Researcher: The target is the FDX-ACB domain of the phenylalanine--tRNA ligase beta subunit from Thiobacillus denitrificans: SRFPQVRRDLAFVLDAGLAAGDLLAALREAAPASIRAIEVFDDYRGKGVDQNQKSLAIRVVMQDTERTLTDRDVDEAVQKLVDAAARRCSATLR

The starting binder is a nanobody: QVQLQESGGGLVQPGSSLRLSCAASGFNFALYYMAWVRQAPGKGPEWVSSIGYTGKDKWYATSVKGRFSISRDNPSKTLYLQMNSLRPEDSAVYYCARDRGTDYKGEIDYRGQGTQVTVSS

A model of the two together, with the target as the first chain:
């Protein structure tokens, strides 16, 4: 595409027993068309995170083939992921 | 349009305190880690502190740990830096920064115009 990609990294705290794939499935189901990829790139368990929880770092790549995405477009797309993570996985932003 | 506007800098004596503020607009403040970066004349930018989405998680450069305290108020879209026990080597322009990353040194994609802090006797 001739329009730039936008990348956002997000950190979610969730139950340590929940598989990263379950979170990814929930995010992908909620993702609008502008989201091209969602990947886990870090799994943190340690200081600052409760023993029964973990922090997953998620990389989101967005692009629209017809125009440049605005900050509002990006924030609206990310909010859909945040809502789905909370509703489906009880996962919250860290 | 993303806007970050810093205030609260000034000329102070060593040992003094200052509180910097940064007013944010044009983006969903609560969806971003935020940071303070400073730059002294003739030097490259230096990361000072970062704060997570809710304000619960905070990180500091070793040079300021114990003296500086970062905070945020998401309803008012404001980032703060409380600077205590200021030293001459803290003199710099301090920039409010938006971080599109998630680690405590992330990826800064916007900075404000900065506020000057000068610590001298």
């Amino acid at each position: 595409s001739r329009f730039p990609q936008v990348r956002r990294d997000l950190a979610f705290v969730l139950d340590a027993g929940l598989a990263a794939g379950d979170l990814l499935a929930a995010l992908r189901e909620a993702a609008p068309a502008s989201i091209r990829a969602i990947e886990v790139f870090d799994d943190y368990r340690g200081k600052g995170v409760d023993q029964n929880q973990k922090s997953l770092a998620i990389r989101v790549v967005m692009q629209d083939t017809e125009r440049t995405l605005t900050d509002r477009d990006v924030d609206e797309a990310v909010q859909k992921l945040v809502d789905a993570a909370a509703r489906r996985c009880s996962a919250t932003l860290r | 349009q993303v806007q970050l506007q810093e205030s609260g800098g000034g000329l102070v004596q060593p040992g003094s305190s200052l509180r910097l503020s940064c007013a944010a607009s044009g983006f969903n403040f609560a969806l971003y880690y935020m940071a303070w970066v400073r730059q002294a004349p003739g030097k490259g930018p230096e990361w000072v502190s970062s704060i997570g989405y809710t304000g619960k998680d905070k990180w500091y450069a070793t040079s300021v740990k114990g003296r500086f305290s970062i905070s945020r108020d998401n309803p008012s879209k404001t980032l703060y830096l409380q600077m205590n026990s200021l030293r001459p080597e803290d003199s710099a322009v301090y920039y409010c920064a938006r971080d599109r990353g998630t680690d405590y040194k992330g990826e800064i994609d916007y900075r404000g115009q900065g506020t000057q802090v000068t610590v001298s006797s």

Where do they meet?

Modeller: Along the target's R7 to A11 strand, the helix carrying D71, D75 and V78, and loop residues L93 and R94. Numbering is sequential in each chain, not an antibody scheme. Every structure and outcome here is a computed prediction, with no measurement behind it. Each mutant is built on, and compared with, the best design so far, the baseline.

Researcher: In CDR3, R100 pairs backbones with target D9 and lies near the similarly positive R7. Should R100S go into affinity maturation?

Modeller: No; it is predicted to undermine binding severely. No reliable pose emerges, so contacts cannot explain why.

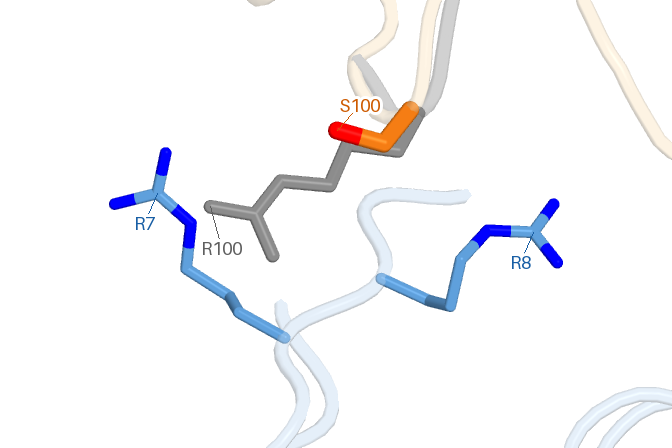
R100S beside target R7 and R8, with the old side chain gray, the new one orange and target residues blue. In every panel, a dashed line is a polar contact in that particular model; a bond that most other predictions lack is treated as absent in the text.

Researcher: In CDR1, Y32 hydrogen-bonds to target R8 and D75, and Y33 grazes A11 and R94. CDR3's T102 rests against target D9, L10 and A11. How does Y32Q/Y33Q/T102K affect complex formation?

Modeller: It is predicted to be strongly disfavoured. The binder has no dependable placement, and no single change can be blamed.

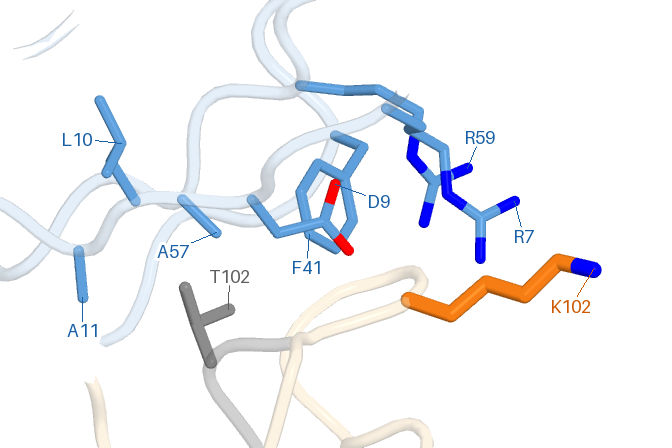
T102K laid onto the earlier pose, near target D9, L10, A11 and R59.

Researcher: What is T102V alone likely to do to binding at that stretch of strand?

Modeller: It is expected to enhance it, and becomes the baseline. Valine meets the same three target residues. It trades threonine's hydroxyl for a methyl, which probably suits the nonpolar surface around L10 and A11.

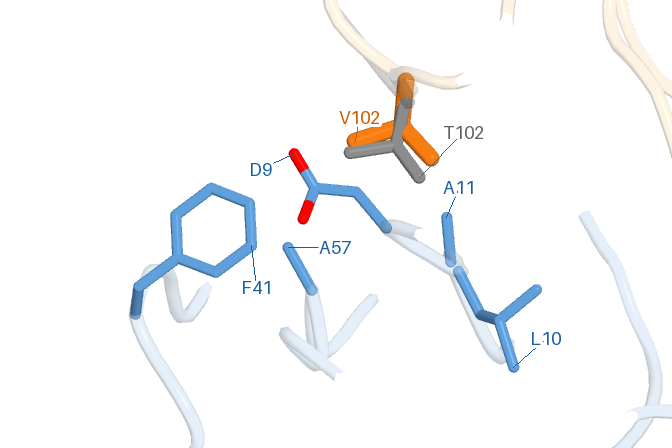
T102V among target D9, L10, A11, F41 and A57.

Researcher: Binder N28 hydrogen-bonds through its backbone to target D75, and binder R98 forms a salt bridge with D71. CDR2's Y53 hydrogen-bonds to target A11's backbone and leans on A11, L93 and R94. Is N28D/Y53A/R98Y at least as good as the baseline?

Modeller: No, it is predicted to fall far short, with no trustworthy pose. An acid near target D75, the missing ring at 53 and the lost charge pair could each contribute.

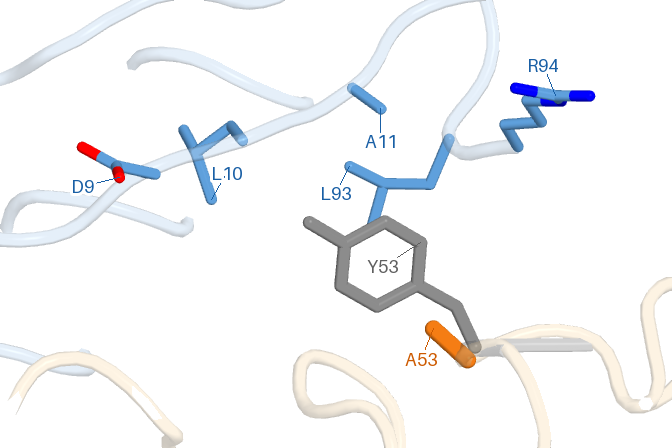
Y53A laid onto the earlier pose, near target A11, L93 and R94.

Researcher: CDR3's G101 only brushes target D9. How does G101D compare in affinity?

Modeller: Its predicted affinity is lower. The aspartate gains a salt bridge to target R7 but sits near D9, where repulsion may outweigh the gain. Losing glycine's flexibility could also matter.

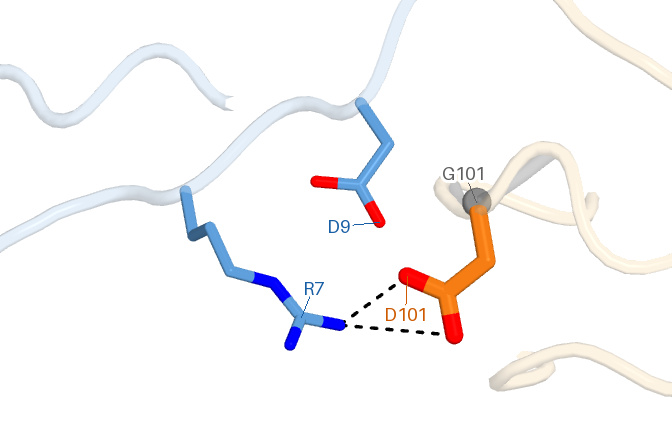
G101D with target R7 and D9.

Researcher: Binder Y32 hydrogen-bonds to target R8 and D75, while binder R98 pairs with target D71, which binder Y110 skims. Does Y32L/R98G/Y110H gain or lose affinity?

Modeller: It loses heavily in the prediction and finds no convincing pose. Removing two polar links to the helix is a plausible cause, though the changes are not separated.

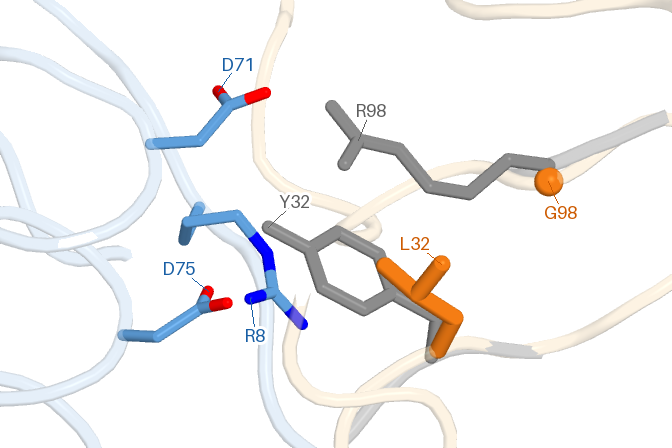
Y32L and R98G laid onto the earlier pose, with target R8, D71 and D75.

Researcher: In this baseline, R100 hydrogen-bonds to target R7's backbone as well as pairing with D9. Does R100G belong in affinity maturation?

Modeller: No; modelled binding is much weaker. Glycine keeps the D9 pairing and adds a backbone hydrogen bond to target R8, so the cost probably comes from the missing side chain or a looser loop.

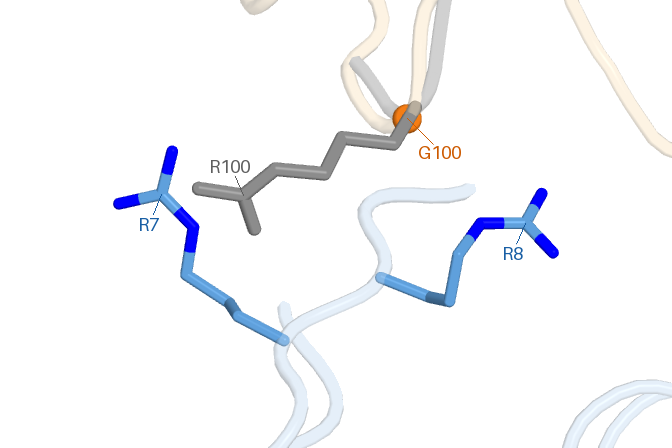
R100G beside target R7 and R8.

Researcher: Binder Y53 lies against target A11, L93 and R94. Predict the effect of Y53G on complex formation.

Modeller: It is predicted to be disfavoured. The binder sits differently, and glycine hardly reaches target D9. The ring may help set the binder's orientation.

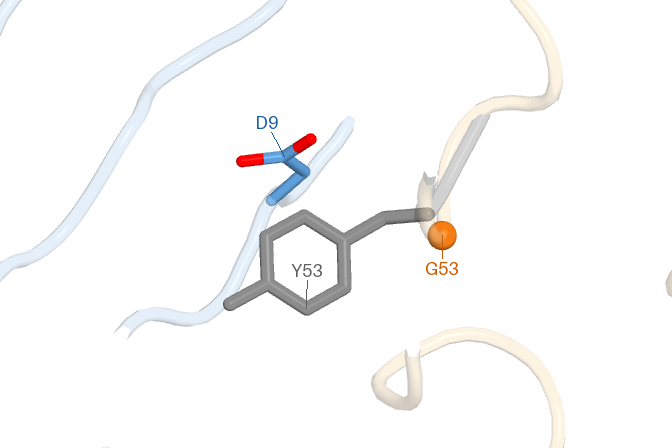
Y53G near target D9, with the old binder laid onto the new pose.

Researcher: CDR3's E107 forms a salt bridge with target R7, though close to the negative D9. What is E107I likely to do?

Modeller: Diminish predicted binding sharply. Isoleucine makes only glancing contact with R7, suggesting that the salt bridge is worth more than any relief from repulsion.

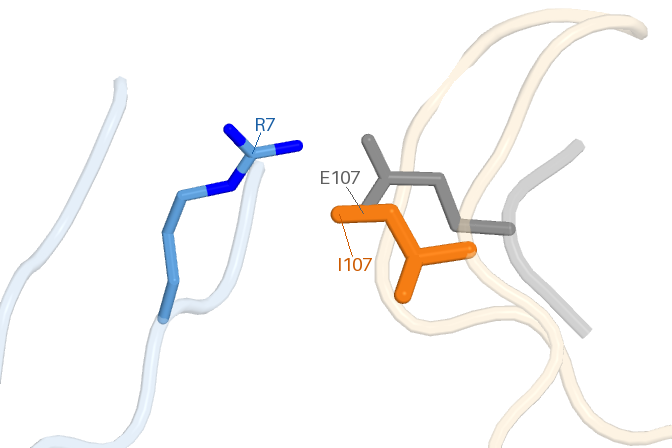
E107I beside target R7.

Researcher: Binder R100 contacts the backbones of target R7 and D9. I need to at least match the baseline; does R100V clear that bar?

Modeller: It roughly matches it in the prediction, and the baseline keeps arginine. Valine retains the D9 pairing and settles against target R8, which may offset the lost bond to R7.

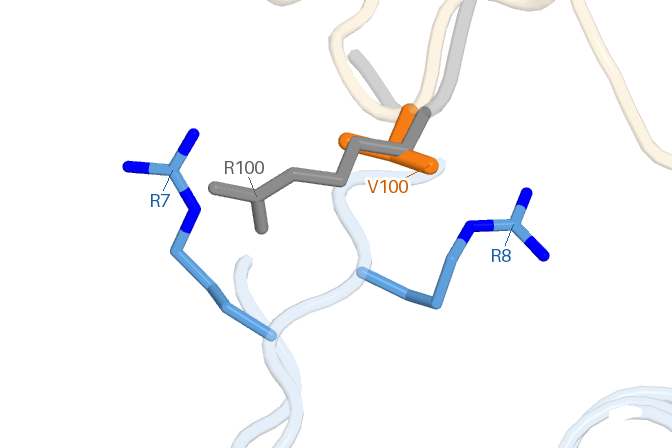
R100V beside target R7 and R8.

Researcher: Binder V102 covers target D9, L10 and A11. How does V102S compare in affinity?

Modeller: Its computed affinity falls far below the baseline's. Serine touches the same residues, so the contacts alone do not explain it. Being smaller and more polar, it probably fills the patch poorly.

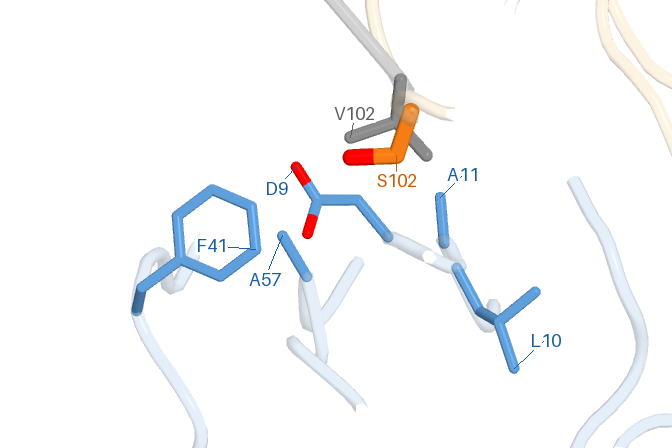
V102S among target D9, L10, A11, F41 and A57.

Researcher: Binder Y53 offers target A11 both a hydrogen bond and packing, and also reaches L93 and R94. Does Y53Q gain or lose affinity?

Modeller: It loses predicted affinity. Glutamine rests only on L93, although binder T54 gains a hydrogen bond to target R94's backbone. That apparently cannot replace the ring's broad surface.

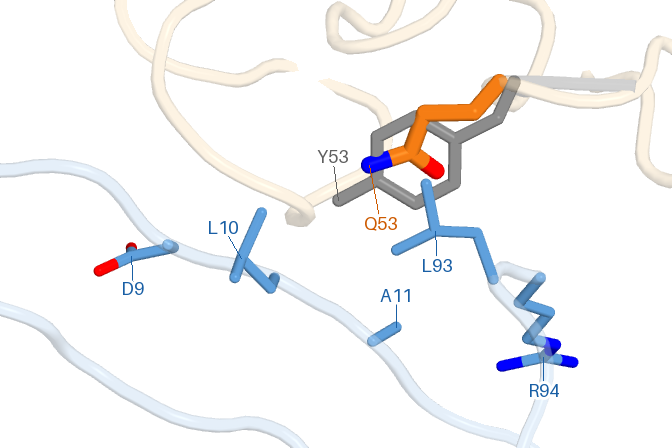
Y53Q near target A11, L93 and R94.

Researcher: Returning to binder R100 and its bonds to target R7 and D9, should R100A go forward?

Modeller: No; it is predicted to weaken binding. Like glycine, alanine makes backbone hydrogen bonds to target R8 and D9. Its methyl seems too short to reach R8 as valine does.

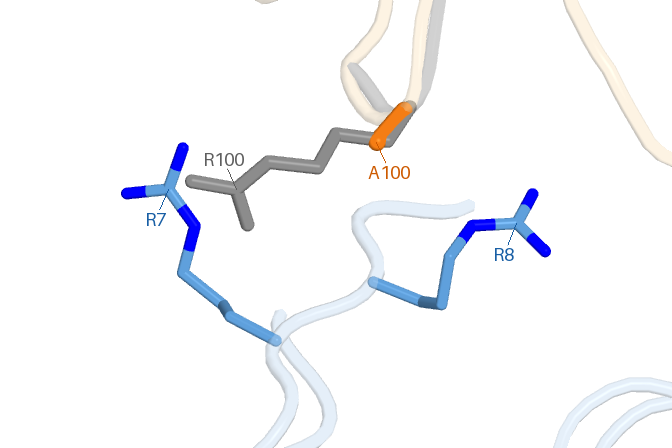
R100A beside target R7 and R8.

Researcher: And how does replacing that same arginine through R100I affect complex formation?

Modeller: It is predicted to be favoured, and R100I joins T102V in the baseline. Isoleucine keeps the D9 pairing and lies against target R8. Like valine, it removes a positive charge near R7, and its extra carbon may fill the space better.

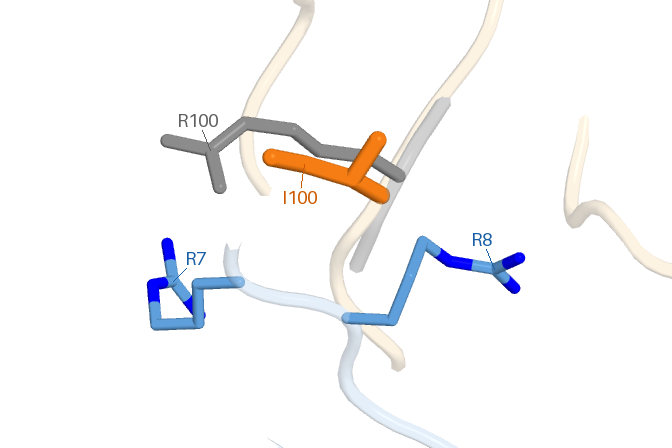
R100I beside target R7 and R8.

Researcher: Binder I100 now has those contacts, T54 grazes target L93 and R94, and binder D103 has no lasting contact. Does T54N/I100P/D103T at least match the baseline?

Modeller: No, it is predicted to fall short. N54 and T103 engage the target no more than before. Proline has backbone hydrogen bonds to target R8 and D9 but loses the R8 packing, and binder Y32 stops packing against D75. Proline is a plausible cause, but is not isolated.

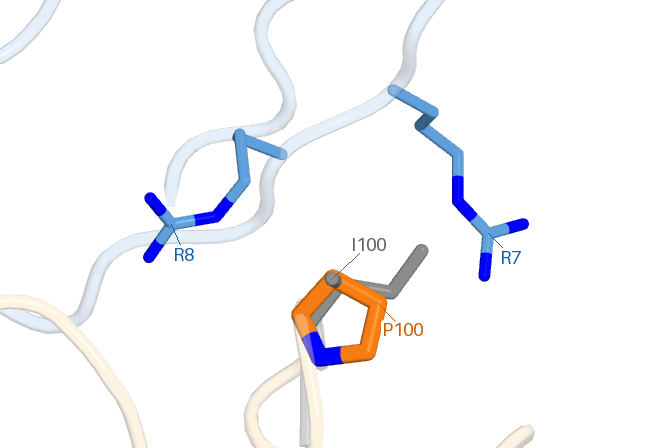
I100P beside target R7 and R8.

Researcher: CDR3's K105 makes no consistent target contact. How does K105R compare?

Modeller: Its predicted affinity matches the baseline closely, and lysine stays. Arginine keeps the charge and likewise finds no steady partner.

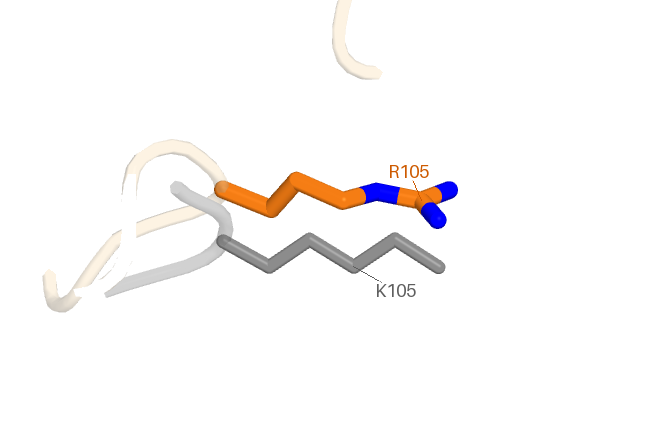
K105R, with no target residue near enough to draw.

Researcher: Binder Y53 still hydrogen-bonds to target A11 and leans on L93 and R94, while binder D103 and Y104 lack stable contacts. Does Y53F/D103T/Y104P gain or lose affinity?

Modeller: It gains predicted affinity and becomes the baseline. Phenylalanine gives up the hydrogen bond but contacts target L10 as well as A11, L93 and R94, suggesting the hydroxyl is dispensable. T103 and P104 have no steady contacts, though they might shape CDR3, so the gain cannot be assigned to one change.

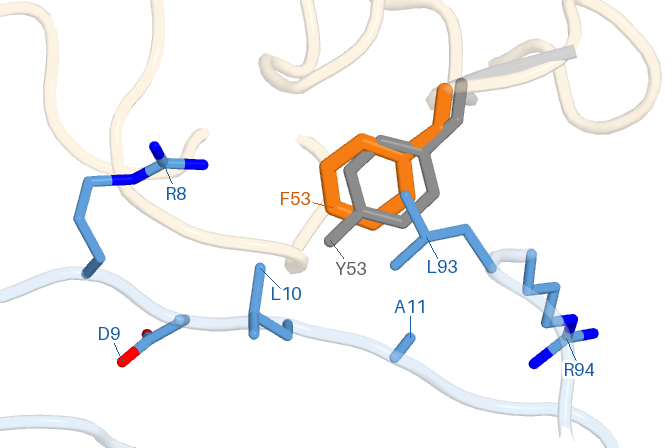
Y53F among target L10, A11, L93 and R94.

Researcher: Which design is best overall?

Modeller: Y53F/R100I/T102V/D103T/Y104P, which has a confidently modelled interface and is predicted to bind far better than the start: QVQLQESGGGLVQPGSSLRLSCAASGFNFALYYMAWVRQAPGKGPEWVSSIGFTGKDKWYATSVKGRFSISRDNPSKTLYLQMNSLRPEDSAVYYCARDIGVTPKGEIDYRGQGTQVTVSS

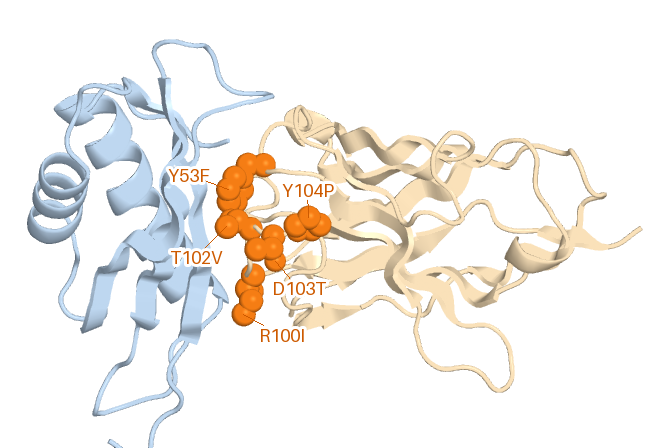
The final complex, with the target pale blue, the binder pale orange and side chains that differ from the start as orange spheres.

Researcher: What does this target want from a binder?

Modeller: Along the target strand, the predictions favour branched nonpolar side chains: isoleucine at binder position 100, against R8 and backbone-paired with D9, and valine at 102, over D9 to A11. They also favour an aromatic ring at binder position 53, spanning the strand and target L93 and R94.

Around these, the favoured designs keep salt bridges from binder E107, R98 and D57 to target R7, D71 and R94 respectively. Binder N28, L31 and Y32 hold the region around target D75. Of these surrounding positions, only E107 has support from a single change.

The predictions argue against small residues at 100, serine at 102, losing the ring at 53, aspartate at 101 beside target D9, and giving up the negative charge at 107.